Researcher: The binder covers an exposed strand of its target, along with the helices and loops on either side. The target is methylmalonyl-CoA mutase from Actinomycetes, and the design is a 94-residue minibinder.

Target sequence: MTRVRPRVLLVELTETPEAARLSRLLRDAGVEVIHAGVLAGAEPILRTAEQEDPDALGVFGGAAPAGLADGLGDVHLFVVGPGNTDDPENPAEPLEALAERLAGGRSHTARIPSDRAR

Starting binder: SPRPPVYRVRLYLTPEGRGVIRFRHTGSRGAVVVITIEVDERGNYRVEVRTEGEVDYREVLRALERALRRLTDLAPHERRALEAVIERVRRMAQ

Folding the sequences together gives this model.
Amino acid sequence: MTRVRPRVLLVELTETPEAARLSRLLRDAGVEVIHAGVLAGAEPILRTAEQEDPDALGVFGGAAPAGLADGLGDVHLFVVGPGNTDDPENPAEPLEALAERLAGGRSHTARIPSDRAR
Amino acid sequence: SPRPPVYRVRLYLTPEGRGVIRFRHTGSRGAVVVITIEVDERGNYRVEVRTEGEVDYREVLRALERALRRLTDLAPHERRALEAVIERVRRMAQ
Repeated sequence: MTRVRPRVLLVELTETPEAARLSRLLRDAGVEVIHAGVLAGAEPILRTAEQEDPDALGVFGGAAPAGLADGLGDVHLFVVGPGNTDDPENPAEPLEALAERLAGGRSHTARIPSDRAR
Repeated sequence: SPRPPVYRVRLYLTPEGRGVIRFRHTGSRGAVVVITIEVDERGNYRVEVRTEGEVDYREVLRALERALRRLTDLAPHERRALEAVIERVRRMAQ
């Protein structure tokens, strides 16, 4: 059975209110969301990802734990944070824009050439 | 704490637009509870509960109540259905 709906796993290293907001935005955009509450450390996160088989995994409340990226294989890892003002190359992205990217709407639309309005 | 309560909530819409809330909890002694709530746009809902092992419903209740607080953006009819399930679990935890 082929999954047509993206599946996104959201993990909070510490309680992070933005996770609930992103969950709703993703669900409304047609995404299947798995919201794991607080779950710290690469091992429990990797076990959860194996069980849920997500297309993408988001981390809230801090930097991704060491070993997480390496263990995820094809799962797209993203980190949602305040956009540390010390890092001008990673400013805070609005959750709405992030949800659109994760839902694949703009990426899938871009596979349809942008000049093809049919 | 090295072992906080572990729960997950799966949220999606069916193609018909019905809300699905699937709550999974693994208790401190390893028991598993899965509660699936499907709610139509009229507010009718159904609940399926599966368990493995000896369930401590006080743990399940605490996890459900935390989930309700963190799922701030559920549609009103979905929130009402989840609240009804939580109340049923509260009675089981007594």

How do they fit together?

Modeller: The binder's first strand pairs with that target strand, while its helices and their connecting loop meet charged residues nearby. All structures and binding changes here are computed predictions, not observations.

Researcher: The first round combines Y7F and E78F. Binder Y7 only grazes target A36 and G37, while binder E78 forms a salt bridge with target R27. What happens?

Modeller: The pair underperforms badly in silico, with no reliable binding arrangement. Losing the salt bridge is a plausible cause, but neither mutation is tested alone.

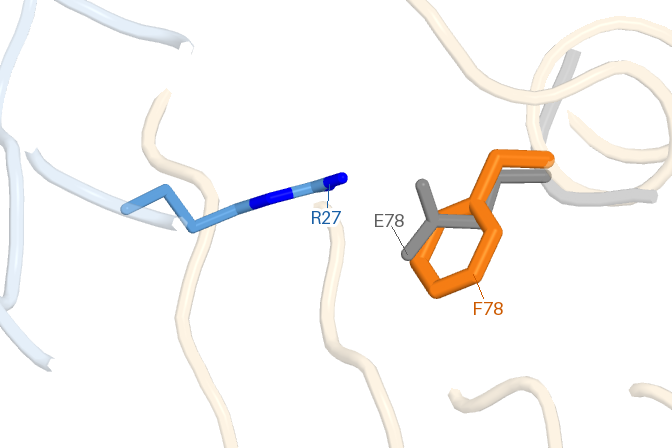
E78F beside target R27, overlaid on the parent's pose, with the old side chain gray, the new one orange and target residues blue. Throughout, dashed lines are the polar contacts of just the one model drawn; the text goes by what most predictions agree on, which may be fewer bonds.

Researcher: What about A75E? This binder loop alanine brushes target R24 and R27.

Modeller: The modelled interaction gets much weaker, and the binder's placement becomes uncertain. Despite those arginines, glutamate may be too bulky here, or too near target D28.

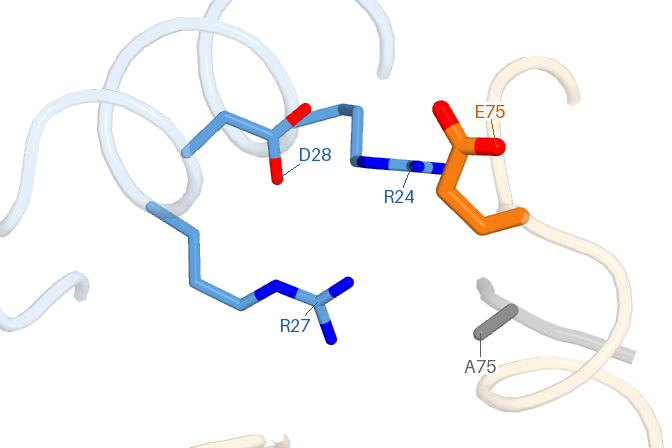
A75E overlaid on the parent's pose, with target R24, R27 and D28.

Researcher: In the binder's first helix, R70 forms salt bridges with target E12 and E15. How does R70Q fare?

Modeller: It is predicted to bind more weakly, and no clear pose emerges. That acidic patch probably favors a positive charge, which glutamine lacks.

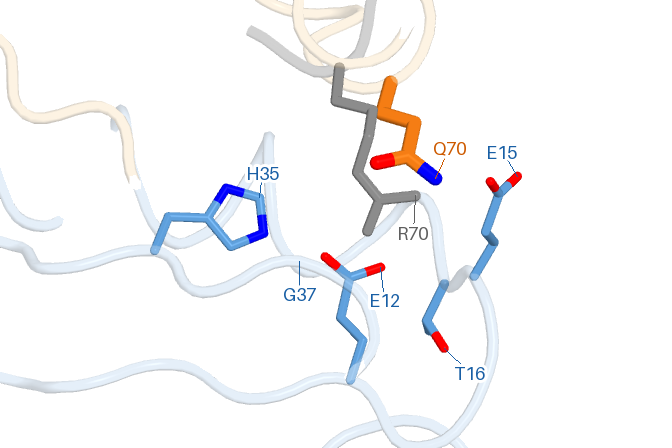
R70Q overlaid on the parent's pose, near target E12 and E15.

Researcher: Binder L11 rests against target R27 and makes a backbone hydrogen bond with target V33. What does L11A do?

Modeller: It underperforms by a wide margin in silico, without a dependable pose. Alanine can make the same backbone bond, so the missing side-chain packing likely matters.

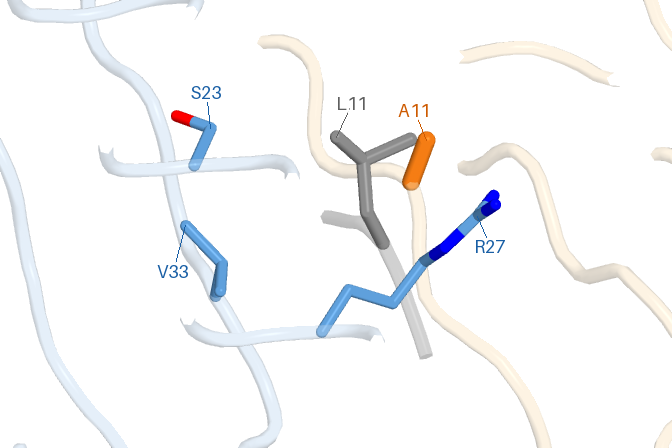
L11A overlaid on the parent's pose, with target S23, R27 and V33.

Researcher: And L74K, at a binder loop residue that scarcely reaches target R24 and R27?

Modeller: Predicted binding is far weaker, with no settled placement. Lysine may be repelled by those arginines, or leucine may support the loop's shape.

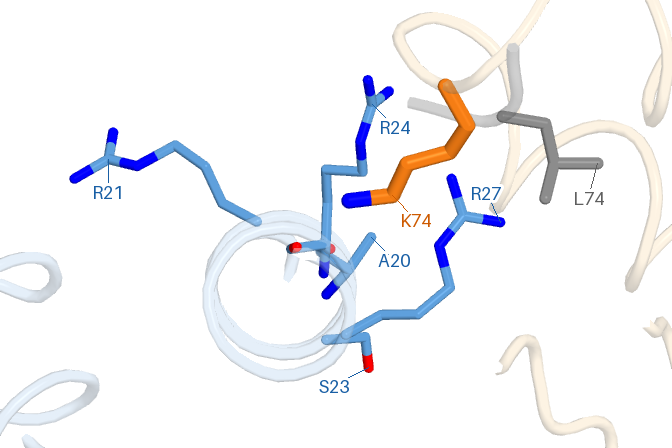
L74K overlaid on the parent's pose, near target R21, R24 and R27.

Researcher: Binder R10 lies against target I34 and forms salt bridges with target E32 and E52, close to the target's positive R7. What comes of R10E?

Modeller: The modelled interaction weakens sharply, leaving the pose unresolved. Reversing the charge probably turns attraction to those glutamates into repulsion.

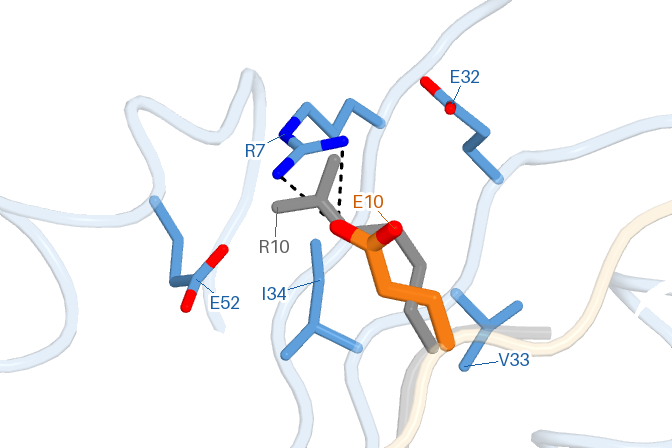
R10E among target R7, E32, I34 and E52.

Researcher: L11I returns to the binder leucine that meets target R27 and V33. How does it compare?

Modeller: It underperforms in silico, although the packing and backbone bond both remain. The contacts don't explain this; isoleucine's branch near the backbone may fit less comfortably.

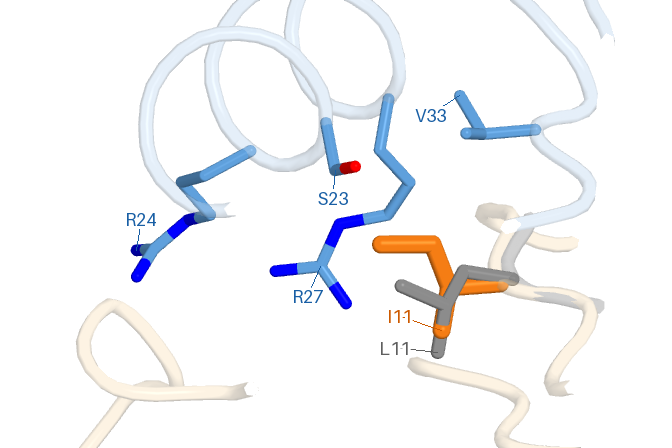
L11I beside target R27 and V33.

Researcher: The next round pairs P4E with H77R. Neither original binder residue has a persistent target contact.

Modeller: This variant is predicted to bind more tightly and becomes the parent sequence. Binder E4 gains a hydrogen bond to target Q51, while binder R77 makes no lasting contact. The bond may help, but the mutations' contributions cannot be separated.

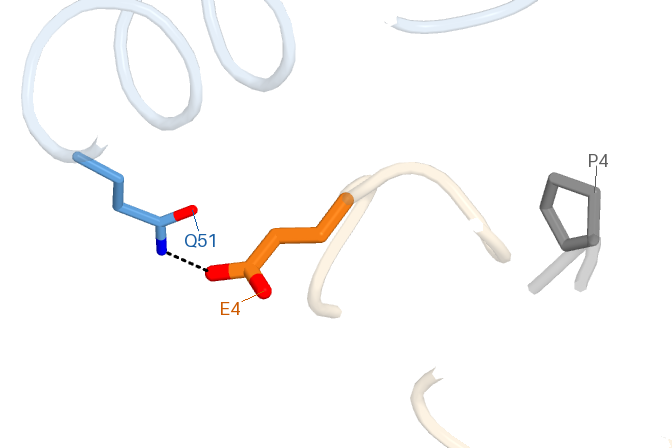
P4E near target Q51, with the old binder overlaid on the new pose.

Researcher: What about R10Y, replacing the binder arginine that bridges target E32 and E52 near target R7?

Modeller: It greatly outperforms the parent sequence in silico and is carried forward. Tyrosine lies against target I34 and E52 and hydrogen bonds to the latter. A neutral ring probably preserves packing while avoiding repulsion from either target R7 or the glutamates. The gain comes even though binder E4 loses its bond to target Q51, and binder P5 its contact with target L39.

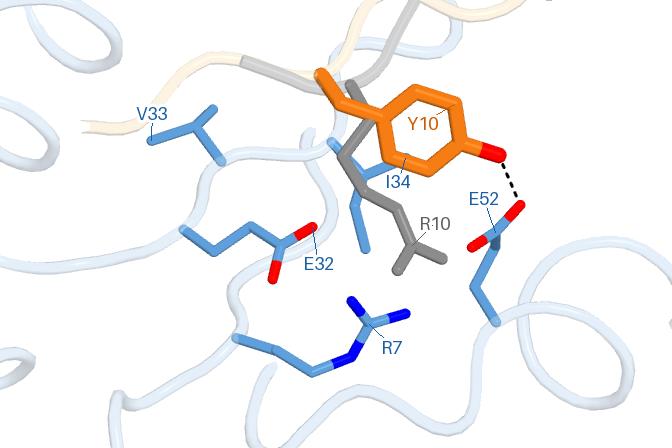
R10Y with target R7, E32, I34 and E52.

Researcher: Further along the strand, binder Y12 leans on target R5 and E32. Does Y12F change anything?

Modeller: Predicted binding is essentially unchanged, and tyrosine stays. Phenylalanine keeps the contact with target E32 but not R5, and binder L11 now also touches target H35. The hydroxyl seems dispensable.

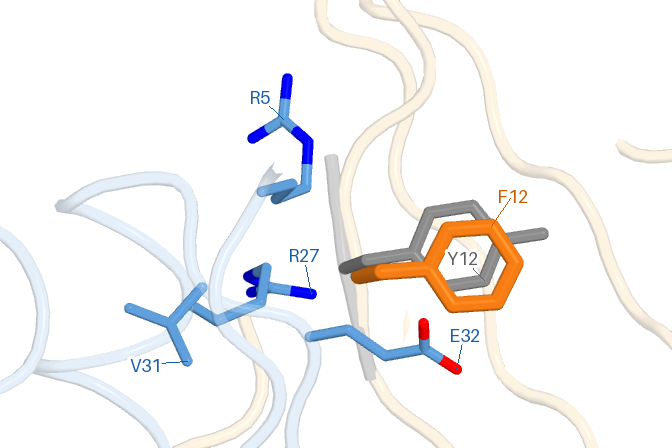
Y12F beside target R5 and E32.

Researcher: Binder V9 pairs its backbone with target H35. What follows from V9H?

Modeller: The modelled interaction gets far weaker. The binder shifts, the backbone bond disappears, and histidine merely skims target H35, A36 and G37. Its larger ring may disrupt the strand pairing.

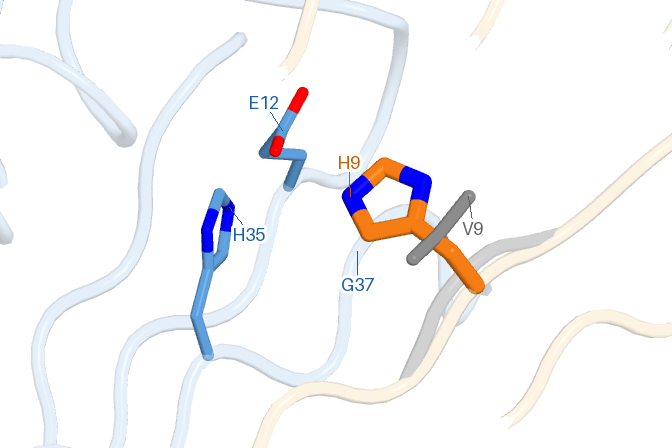
V9H near target E12, H35 and G37, with the old binder overlaid on the new pose.

Researcher: In the binder's loop, D73 touches target R21 and R24, and its backbone hydrogen bonds to the latter. How about D73P?

Modeller: It is predicted to bind more weakly. Proline keeps the backbone bond but trades target R21 for A20. Removing a negative charge beside arginines is the likely cost.

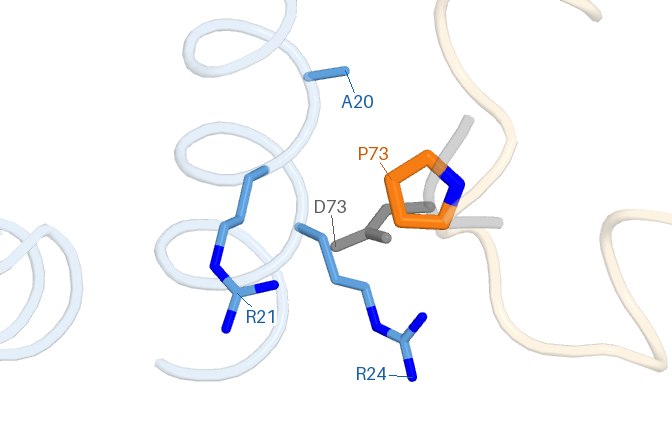
D73P with target A20, R21 and R24.

Researcher: R8M and E78R come together. Binder R8 touches target T48, hydrogen bonds to Q51 and forms a salt bridge with E52; binder E78 pairs with target R27.

Modeller: Together they underperform heavily in silico. In a shifted pose, methionine contacts target I34, A36, T48 and E52 without the polar bonds, and binder R78 pairs with target D115. Binder Y7 gains contact with target G37, while binder L13 leaves target R27. Either lost salt bridge could contribute.

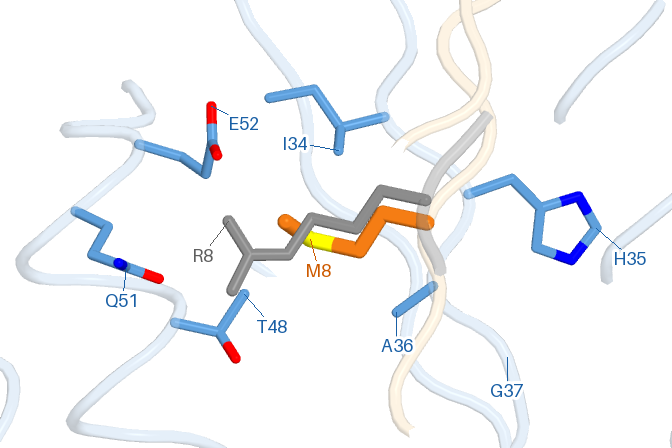
R8M among target I34, A36, T48, Q51 and E52.

Researcher: What does Y12D do to the binder position resting on target R5 and E32?

Modeller: The modelled interaction gets weaker. Aspartate forms a salt bridge with target R5 but sits near the target's negative E32, and binder L13 loses contact with target R27. Repulsion and the missing ring probably outweigh that bridge and the new hydrogen bonds elsewhere, to target T48 and R27.

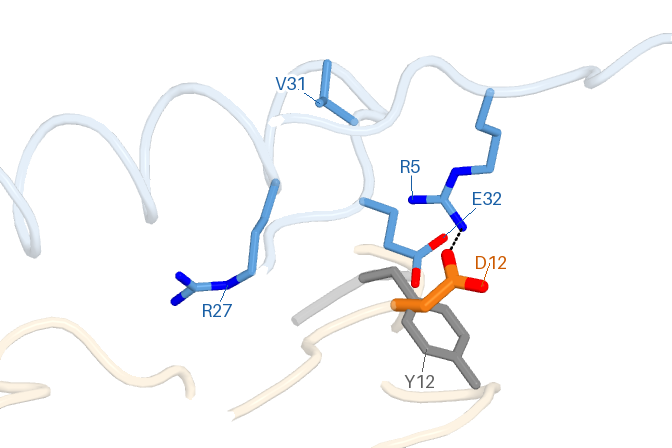
Y12D with target R5, R27 and E32.

Researcher: Binder A75 now only brushes target R24. What happens with A75P?

Modeller: The variant is predicted to bind more tightly, so proline joins the parent sequence. It nestles against target R24 and R27. Unlike glutamate, its compact, uncharged ring may add contact while steadying the loop.

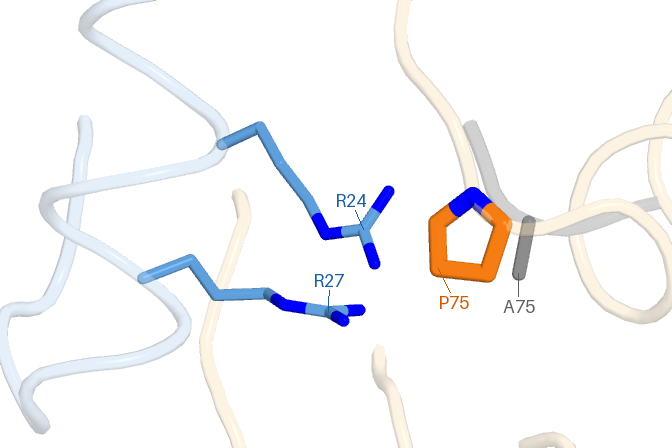
A75P beside target R24 and R27.

Researcher: And R70K? Binder R70 currently forms a salt bridge with target E12 and touches target E15.

Modeller: It performs about equally in silico, and arginine stays. Lysine keeps the bridge and contacts target H35 and G37. Alongside the glutamine result, this suggests charge matters more than exact shape.

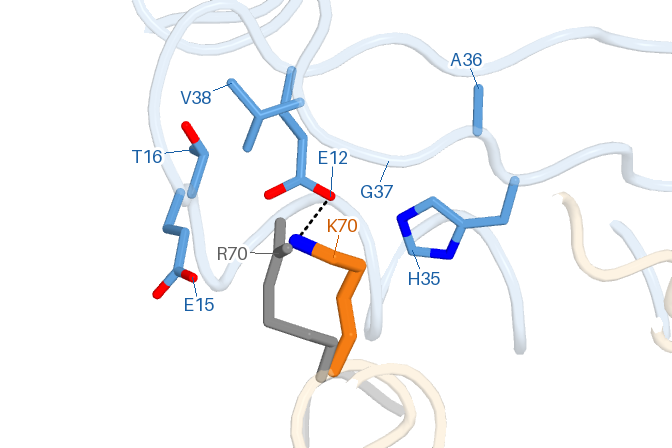
R70K near target E12, E15, H35 and G37.

Researcher: Another round combines R8Q and D73E. Binder R8 meets target I34, T48, Q51 and E52. Binder D73 bonds to target R24 and now has a salt bridge with target R21.

Modeller: Predicted binding is much weaker, with no trustworthy pose. Glutamine cannot form a salt bridge, and glutamate may be too long for the loop site, but their effects are entangled.

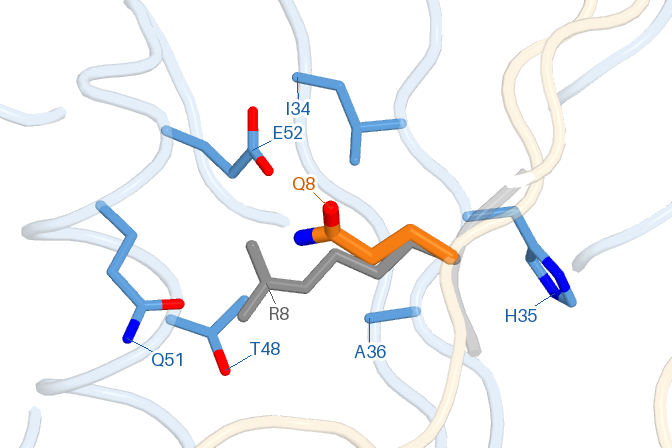
R8Q overlaid on the parent's pose, near target T48, Q51 and E52.

Researcher: What about R3F with D73N? Binder R3 hardly reaches target P44, while binder D73 engages target R21 and R24.

Modeller: The combination underperforms in silico. Phenylalanine finds no stable contact. Asparagine touches target A20, R21 and R24 and keeps the backbone bond, but loses the salt bridge. As with D73P, lost charge may be responsible, though R3F could contribute.

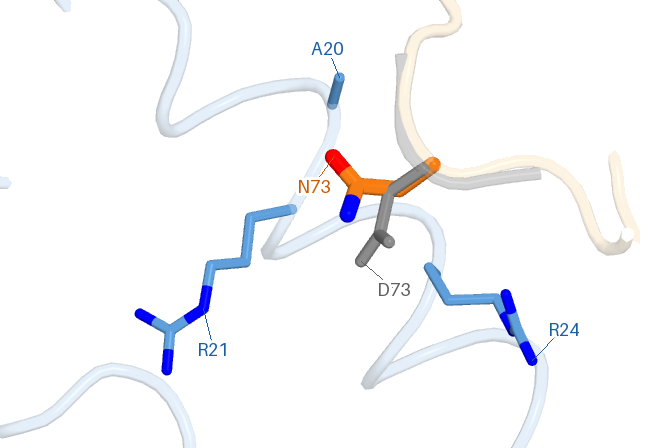
D73N with target A20, R21 and R24.

Researcher: Which design comes out best overall?

Modeller: The one carrying P4E, R10Y, A75P and H77R. It is predicted to bind far more tightly than the starting binder, with a confidently modelled interface.

Final sequence: SPREPVYRVYLYLTPEGRGVIRFRHTGSRGAVVVITIEVDERGNYRVEVRTEGEVDYREVLRALERALRRLTDLPPRERRALEAVIERVRRMAQ

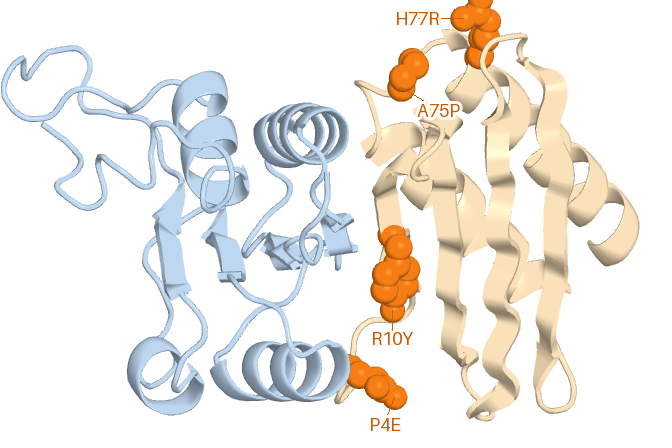
The final complex, with the target pale blue, the binder pale orange and side chains that differ from the start as orange spheres.

Researcher: So what does this target want from a binder?

Modeller: The predictions favor a strand whose V9 and L11 pair with the backbone of target H35 and V33. Along that binder strand, they prefer tyrosine at 10, leucine at 11 and an aromatic ring at 12. Elsewhere on the binder, they favor a positive charge at 70 facing target E12, with aspartate at 73 and proline at 75 against the target's arginine-rich helix. Binder R8 and E78 also look worth keeping for their salt bridges, although that evidence comes from paired mutations.

They disfavor acids at binder positions 10, 12 and 75, histidine at 9, lysine at 74, and a smaller or differently branched side chain at 11. Where the target's positive and negative residues sit close together, a neutral side chain that packs well tends to fare better than a charge that suits only one neighbour.